A methionine sits on a strand of DsrH, a sulfur relay protein from Thalassotalea, and with a phenylalanine and an isoleucine it forms a hydrophobic patch among polar loops and a lysine-bearing helix. The binder that covers this patch is a nanobody (VHH) of 123 residues. All structures here are models, and the effect of each mutation on binding is judged by computer, with nothing measured at the bench.

The target, possibly one domain of the full protein: MSTLHLIRGSALNNNFDHYQSLVSVDDDVILMDDGCYNVNILWLATLSTNRIFVVTEHMQARGLTVPEGVMEITAKQLPKQLFKHTNNITWT

The starting nanobody: QVQLQESGGGLVQAGSSLRLACAATGSIADMNKLGWYRQAPGKQRGMVAIILKGGSTHYADSVKGRFTISRDNAKNTVYLQMNSLKPEDTATYYCHAMRFVDTDDTVDAYDYWGQGTQVTVSS

Computed backbone of the complex, before any changes:
């Protein structure tokens, strides 16, 4: 069973090492809120999963550009994206 | 659906080169991500190199400057050129492909993995 990782804070301001150790190759990651500031190719490459999503409206509110290889989901799509998983971990 | 088969692994001495190939049973042209991952005993599977649909590439720090990912869409094959191999590169190497599908309600990601090929680098 895959886990959904909701990253709501910046890795620059938080020590996420223990959360990163919980990421498996089949897990999904959603960057949202201030977690959107983690759109750094080097840092994203340290995650064990390829399945990286960002919330479009949260990126736009922060003036951030979505890098290639990261998939956008809209706020309208977010509820069903969340319900795809029974197991969630929030990183704050 | 799409099946991936790796080849080109083996036992080599440090400083040698190897070229891994990953043959797909279907088109790779539409894949959003293609990549190589490796897993050494006692470690999690980790990214080595990825190539994105737009052509950009990304590498783990430990292989930058030594490894090169490429693809041949006509042959439905992804390659990993591995130069200046080190004992630390010893691992099972897995090919990976991913396609995104955007629906009305959600975005689905479909992953495909190969069976793996062993690379062993002796000192």
């Amino acid at each position: 069973m895959s886990t959904l990782h909701l990253i709501r804070g910046s890795a620059l301001n938080n020590n996420f090492d223990h959360y990163q150790s919980l990421v498996s190759v089949d897990d999904d990651v959603i960057l949202m809120d201030d977690g959107c500031y983690n759109v750094n190719i080097l840092w994203l490459a340290t995650l064990s999963t390829n399945r990286i999503f960002v919330v479009t409206e949260h990126m736009q509110a922060r003036g951030l550009t979505v890098p290639e290889g990261v998939m956008e989901i809209t706020a309208k799509q977010l509820p069903k994206q969340l319900f795809k998983h029974t197991n969630n971990i929030t990183w704050t | 659906q799409v099946q991936l088969q790796e080849s080109g692994g083996g036992l080599v001495q440090a400083g040698s080169s190897l070229r891994l190939a990953c043959a797909a049973t279907g088109s790779i042209a539409d894949m959003n991500k293609l990549g190589w991952y490796r897993q050494a005993p006692g470690k999690q599977r980790g990214m080595v190199a990825i190539i994105l649909k737009g052509g950009s590439t990304h590498y783990a720090d430990s292989v930058k400057g030594r490894f090169t990912i490429s693809r041949d869409n006509a042959k439905n094959t992804v390659y990993l050129q591995m130069n200046s191999l080190k004992p630390e590169d010893t691992a099972t190497y897995y090919c990976h492909a991913m396609r995104f599908v955007d629906t009305d309600d959600t975005v689905d990601a479909y992953d495909y993995w190969g069976q793996g090929t062993q690379v062993t680098v002796s000192s």

Numbering runs sequentially along each chain and follows no antibody scheme. In the starting model, the binder's CDR3 reaches from the target's Asn50 and Arg51, across the patch of Phe53, Met71 and Ile73, to the helix carrying Gln77, Lys80, Gln81 and Lys84. CDR1 and CDR2 meet the target loop holding Glu68 and Gly69, and a few framework residues also make contact. Each step mutates the nanobody and is compared with the parent, meaning the best design so far.

Step 1, p.Ser56Asn+p.His58Arg, is predicted to be harmless, with no real change from the parent. Both positions are in CDR2. Asn56 only grazes the target's Glu68, as the serine did, while Arg58 gives up the histidine's packing on target Ile41 for faint contact with Leu42 and Ala45. Further off, binder Thr106 loses its hydrogen bonds to the target's Gln81 and Lys84. This edge of CDR2 seems to contribute little, and the parent is kept.

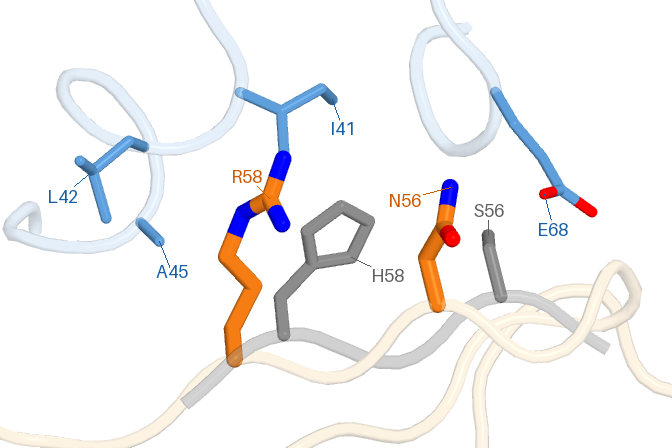
The mutations p.Ser56Asn+p.His58Arg with target Ile41, Leu42, Ala45 and Glu68, showing old side chains in gray, new ones in orange and target residues in blue. Dashes in these pictures mark polar contacts in a single prediction; the text goes by what most predictions agree on, which may be fewer bonds.

In step 2, p.Leu52Val+p.Gly54Arg comes out as neutral in the prediction. The shorter Val52 still packs on the target's Glu68. Arg54 keeps the glycine's backbone hydrogen bond to that glutamate and adds packing and a salt bridge. A charge pair on an exposed loop competes with water, which may be why it brings no gain, although the two mutations could also offset each other. Neither is carried forward.

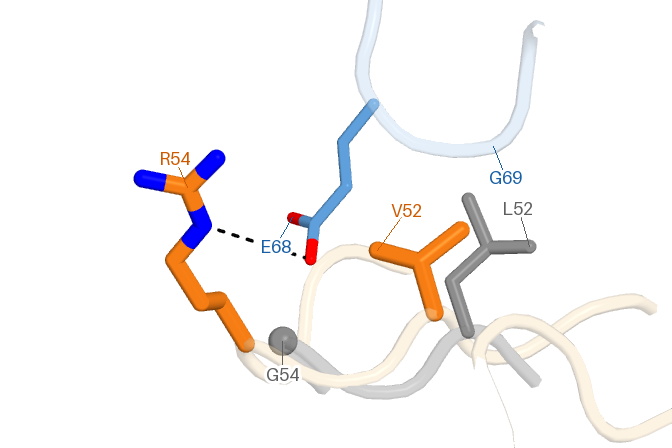
The mutations p.Leu52Val+p.Gly54Arg beside target Glu68 and Gly69.

Step 3 makes p.His58Glu+p.Asp111Gln, a pair predicted to be harmless but no improvement. Glu58 packs on target Ile41 just as the histidine did. In CDR3, Gln111 still lies against the target's Arg51 but has no charge for the aspartate's salt bridge. Binder Asp108 now pairs with Arg51, so one acid may be covering for another. The parent stays.

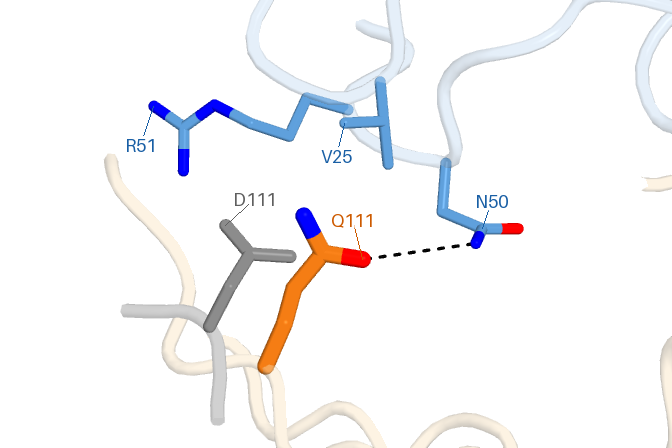
The mutation p.Asp111Gln near target Val25, Asn50 and Arg51.

For step 4, p.Met98Arg, the prediction is strongly harmful. In the parent, Met98 of CDR3 packs on the target's Asn50 and Arg51. With arginine there, the model cannot place the nanobody with confidence, so there are no new contacts to read. Putting a longer, positively charged side chain next to Arg51 is a plausible cause. Methionine is retained.

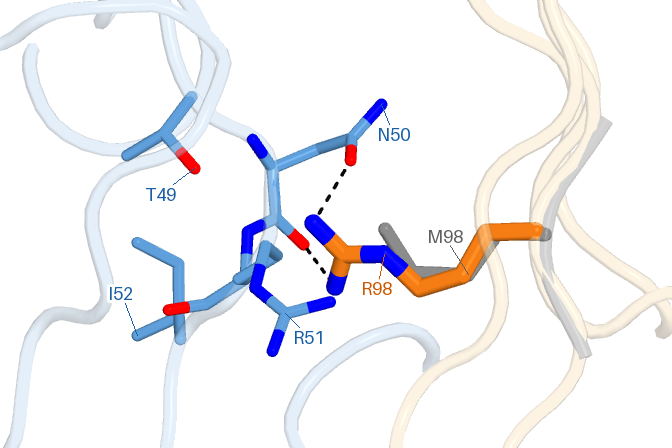
The mutation p.Met98Arg with target Thr49, Asn50, Arg51 and Ile52.

Step 5, p.Tyr110Leu, is predicted to make little difference. This CDR3 tyrosine only brushes the target's Arg51, and the leucine has no consistent contact with the target. Binder Asp108 gains a salt bridge to Arg51, while binder Tyr37, Met47 and His58 lose some packing. The ring at 110 appears to do little at the interface, and the parent is unchanged.

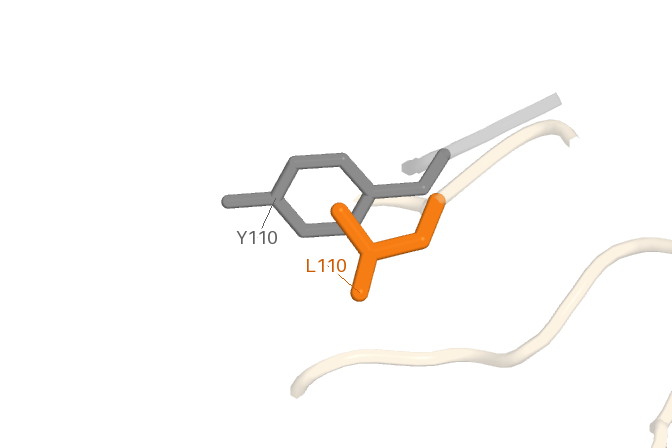
The mutation p.Tyr110Leu, with no target residue near enough to be drawn.

With p.Met98Glu, step 6 is predicted to be harmful. The methionine's packing on target Asn50 and Arg51 gives way to marginal contact with Asn50 and Met71, and the glutamate forms no salt bridge with Arg51. Since both charges fare worse than methionine, repulsion cannot be the whole story at this position. More likely it is a sheltered spot where any charge pays for shedding water. The mutation is dropped.

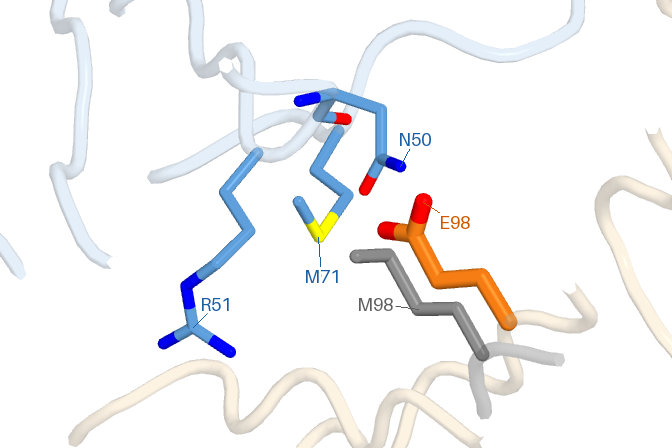
The mutation p.Met98Glu among target Asn50, Arg51 and Met71.

Step 7 brings p.Lys33His, which is predicted to be helpful. In CDR1, Lys33 packed on the target's Asn50 and Gly69 and hydrogen-bonded to the backbone of both. His33 keeps the packing but only the bond to Gly69. Binder Phe100 gains packing on target Phe53, while framework residues Tyr37, Gln44 and Met47 each lose a contact. A compact, mostly neutral ring may sit more comfortably between these two target loops than a charged, flexible lysine. This design becomes the parent.

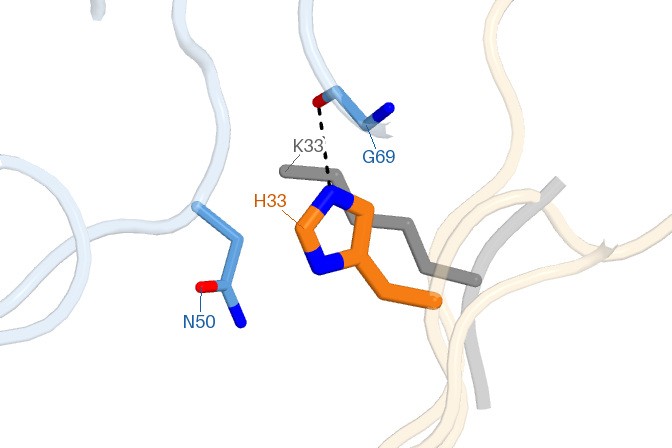
The mutation p.Lys33His against target Asn50 and Gly69.

In step 8, the model finds p.Ser56Ile harmless and no more. Ser56 of CDR2 hydrogen-bonds to the target's Glu68 in this parent, whereas isoleucine has no hydroxyl and scarcely reaches it. Binder Thr106 also trades its hydrogen bonds to target Gln81 and Lys84 for packing on Lys80. With asparagine and isoleucine both tolerated, position 56 looks peripheral, and the serine stays.

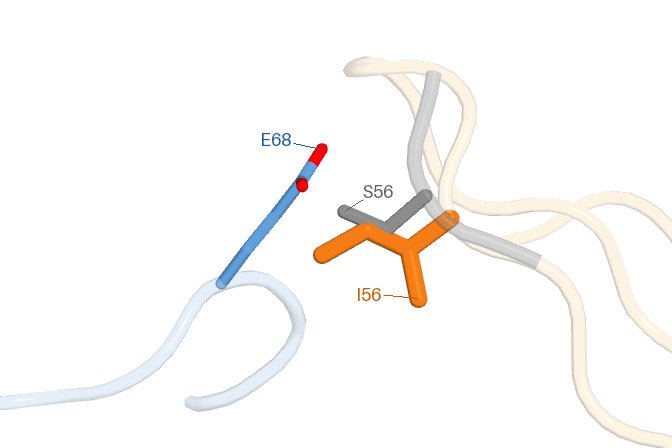
The mutation p.Ser56Ile next to target Glu68.

Step 9 is p.Phe100Trp, and its predicted effect is helpful. The CDR3 phenylalanine packed on the target's Phe53 and Met71. Tryptophan keeps Met71, leaves Phe53 and spreads over Gly69 and Val70, while binder Met98 and Ala109 also come to pack on Met71. Glycine has no side chain to shield its backbone, so the broader ring probably finds a flat surface to rest on there. Trp100 joins His33 in the parent.

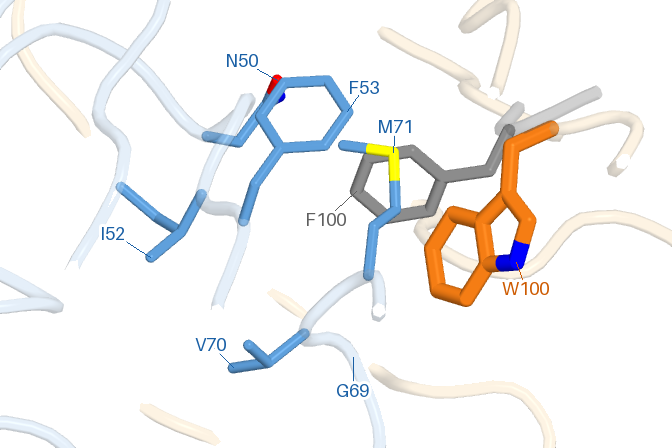
The mutation p.Phe100Trp with target Asn50, Ile52, Phe53, Gly69, Val70 and Met71.

At step 10, p.Gly54Lys is predicted to be neutral. The backbone hydrogen bond from this CDR2 position to the target's Glu68 survives, and the lysine adds packing on that residue without a salt bridge. As with arginine earlier, there seems to be room for a long basic side chain but little reward for it. Glycine is kept.

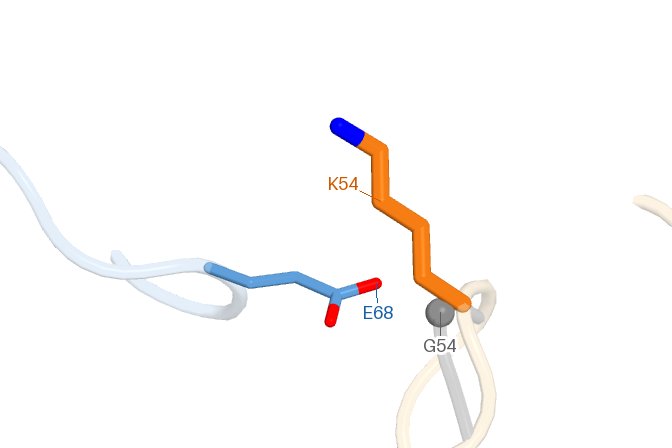
The mutation p.Gly54Lys beside target Glu68.

Step 11, p.Asp102Asn, is also harmless by prediction, leaving the design about level with the parent. Aspartate and asparagine at this CDR3 position both hydrogen-bond to the target's Gln77, and a neutral glutamine does not need a charged partner. Elsewhere, hydrogen bonds from binder Gln44 to target Ser48 and from binder His96 to target Asn50 lapse at no apparent cost. The mutation is not taken up.

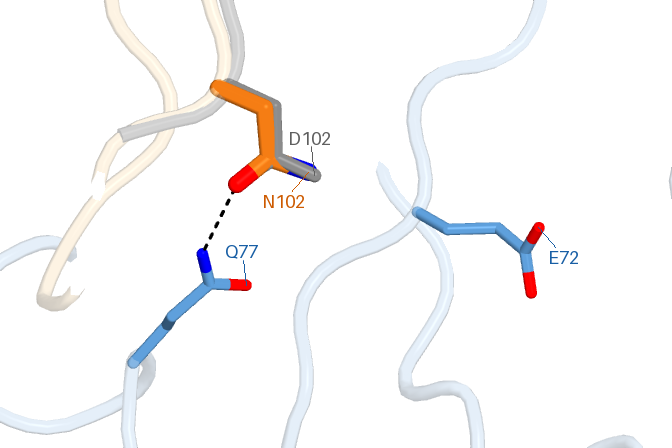
The mutation p.Asp102Asn near target Glu72 and Gln77.

In step 12, p.Thr106Ser has a predicted effect close to nil. Thr106 lies where CDR3 meets the target helix, packing on Lys80 and Lys84, hydrogen-bonding to Gln81 and Lys84, and bonding through its backbone to Gln77. Serine, one methyl group smaller, keeps only the packing on Lys80. The contacts do not explain why so large a loss matters so little, though the threonine's side-chain bonds also vanished harmlessly in earlier steps. The parent keeps Thr106.

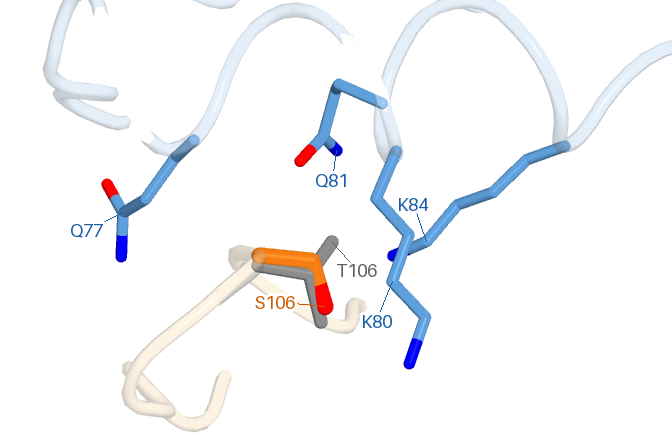
The mutation p.Thr106Ser facing target Gln77, Lys80, Gln81 and Lys84.

Step 13 introduces p.Asp105Glu, predicted to be helpful. Both acids at this CDR3 position pack on the target's Lys80 and form a salt bridge with it. Binder Tyr37 gains packing on target Val25 and Thr106 on target Gln81, while Thr106 and His96 lose hydrogen bonds. These shifts offer no clear explanation, but the extra methylene may let the carboxylate reach the lysine with less strain on the loop. Glu105 is carried forward.

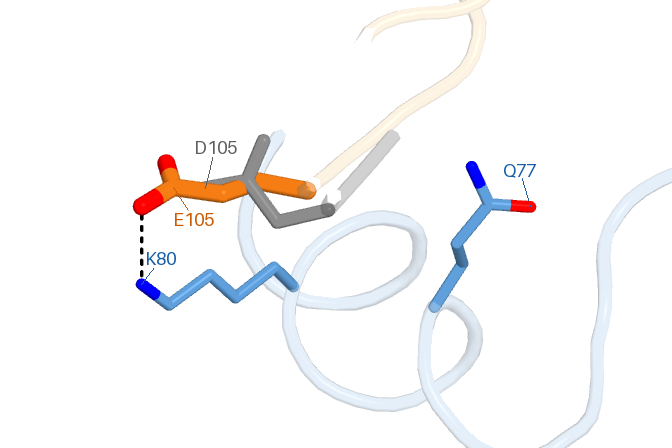
The mutation p.Asp105Glu with target Gln77 and Lys80.

Step 14 combines p.Asp104Tyr+p.Ala109Pro, both in CDR3, and the pair is predicted to be helpful. Asp104 hardly met the target's Gln77, whereas Tyr104 makes a backbone hydrogen bond to it as binder Thr103 loses its own. Ala109 had a backbone hydrogen bond to target Arg51 and packed on Met71. Pro109 lacks that bond but packs on Arg51, Phe53 and Met71, and binder Met98 withdraws from Met71. Proline may fill out the hydrophobic patch and stiffen the loop, but neither mutation is tested alone, so the credit belongs to the pair. Both enter the parent.

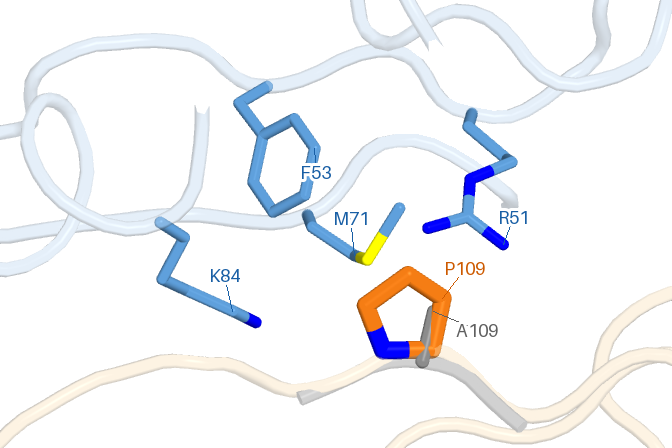
The mutation p.Ala109Pro with target Arg51, Phe53, Met71 and Lys84.

The prediction for step 15, p.Met98Tyr, is severely harmful. Met98 by now makes only glancing contact with the target's Asn50 and Met71, and the tyrosine packs on Arg51 and Met71, so the contacts alone would suggest a gain. The rigid ring may crowd an area already occupied by binder Trp100 and Pro109. Taken with arginine and glutamate, the result suggests a confined position that suits a slim, flexible, uncharged side chain. Met98 remains.

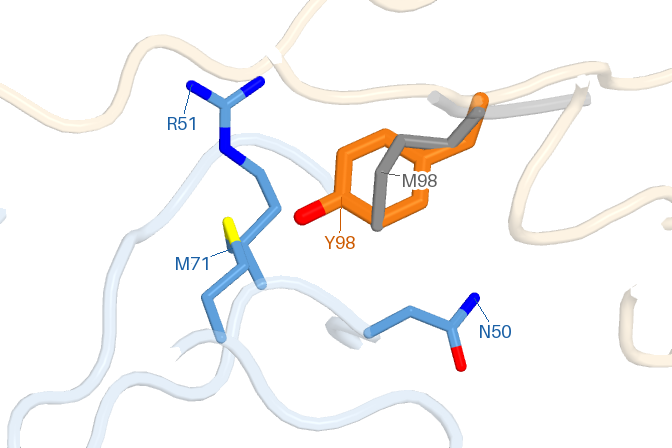
The mutation p.Met98Tyr among target Asn50, Arg51 and Met71.

Step 16 applies p.Gly54Lys to the current parent, where it is predicted to be harmless, again without benefit. The lysine keeps the backbone hydrogen bond to target Glu68 and adds the same packing as before. The intervening CDR3 mutations do not seem to alter what this part of CDR2 can offer, and glycine stays.

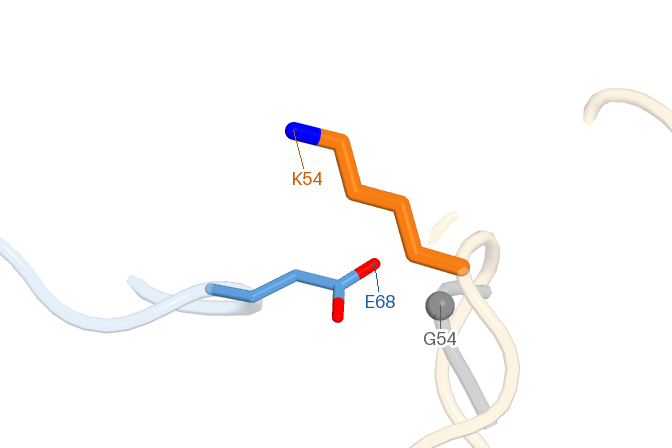
The mutation p.Gly54Lys alongside target Glu68.

In step 17, p.Gly55Leu registers as neutral in the model. Gly55 of CDR2 is at the very limit of contact with the target's Glu68, and the leucine makes no lasting contact at all. It probably points into solvent, where a hydrophobic side chain has nothing to pack on. The parent is retained.

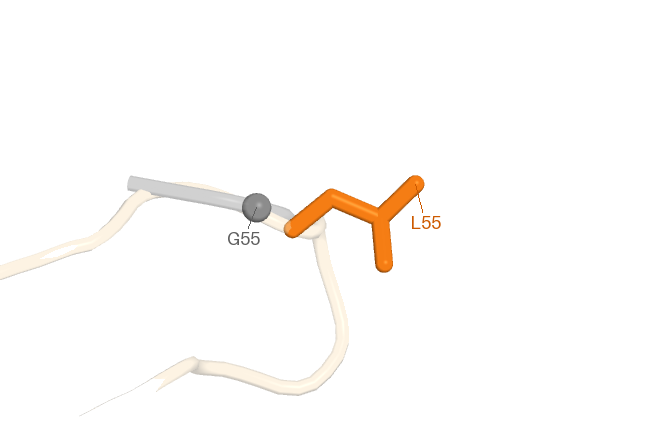
The mutation p.Gly55Leu, with no target residue close enough to show.

Step 18, p.Trp100Asn, is predicted to be very harmful. The parent's tryptophan covers the target's Gly69, Val70 and Met71, and with asparagine no reliable bound arrangement emerges. A small polar amide presumably cannot cover this surface. The order at this position, tryptophan ahead of phenylalanine and asparagine far behind, fits a need for broad hydrophobic contact. Trp100 stays.

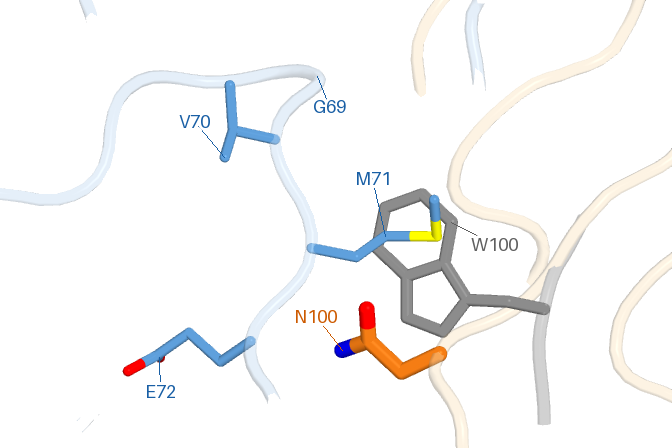
The mutation p.Trp100Asn with target Gly69, Val70, Met71 and Glu72.

For p.Pro109Tyr in step 19, the predicted effect is harmful by a wide margin. Tyrosine packs on the target's Arg51, Phe53 and Met71 as proline did, and adds packing on Asp28 and hydrogen bonds to Asp28 and Arg51. The contacts therefore do not account for the loss. Alanine and proline are both compact, so the tyrosine may be too bulky for the loop to seat well. Pro109 is kept.

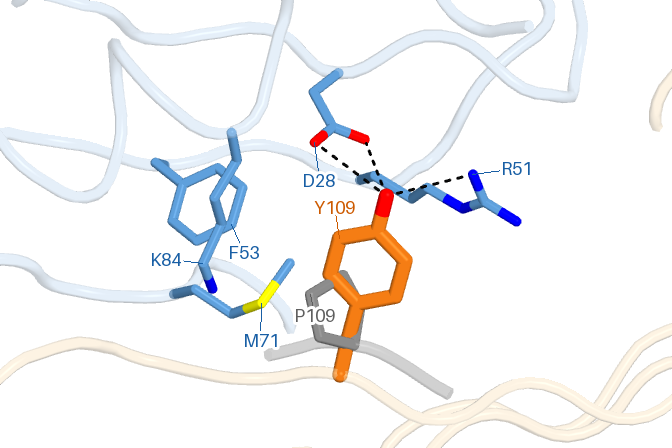
The mutation p.Pro109Tyr with target Asp28, Arg51, Phe53, Met71 and Lys84.

The best design overall is the one from step 14, carrying p.Lys33His+p.Phe100Trp+p.Asp104Tyr+p.Asp105Glu+p.Ala109Pro. It is predicted to bind far better than the starting nanobody, and its interface is modelled with confidence.

Its sequence: QVQLQESGGGLVQAGSSLRLACAATGSIADMNHLGWYRQAPGKQRGMVAIILKGGSTHYADSVKGRFTISRDNAKNTVYLQMNSLKPEDTATYYCHAMRWVDTYETVDPYDYWGQGTQVTVSS

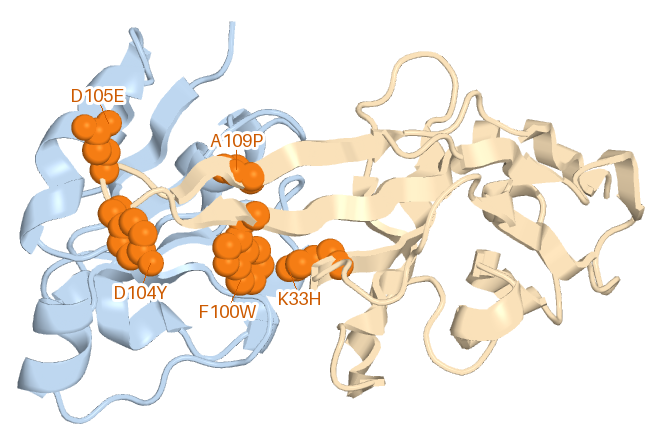
The whole final complex, with the target in pale blue, the binder in pale orange and the side chains that differ from the start as orange spheres.

Against this target, the predictions favor a CDR3 that fits closely around Met71. They prefer a large aromatic at binder position 100, with tryptophan lying over the target's Gly69, Val70 and Met71, and a compact residue at 109, with proline against Arg51, Phe53 and Met71 (a gain seen only together with Tyr104). Binder Val107, never mutated, completes the cover by packing on target Phe53, Met71 and Ile73. Methionine is the best residue tried at binder position 98, and histidine is preferred to lysine at 33, facing target Asn50 and Gly69.

Around this core, acidic binder residues meet the target's positive charges: Glu105 with Lys80, Asp108 with Lys84 and Asp111 with Arg51. Glutamate is favored over aspartate at 105, while the charge at 111 seems dispensable, perhaps because Asp108 can stand in. The CDR2 positions tried, along with 102, 106 and 110, tolerate their substitutions without gain. The predictions argue against a charge or a bulky ring at 98, a small polar residue at 100 and a large aromatic at 109, even where the larger side chain makes more contacts.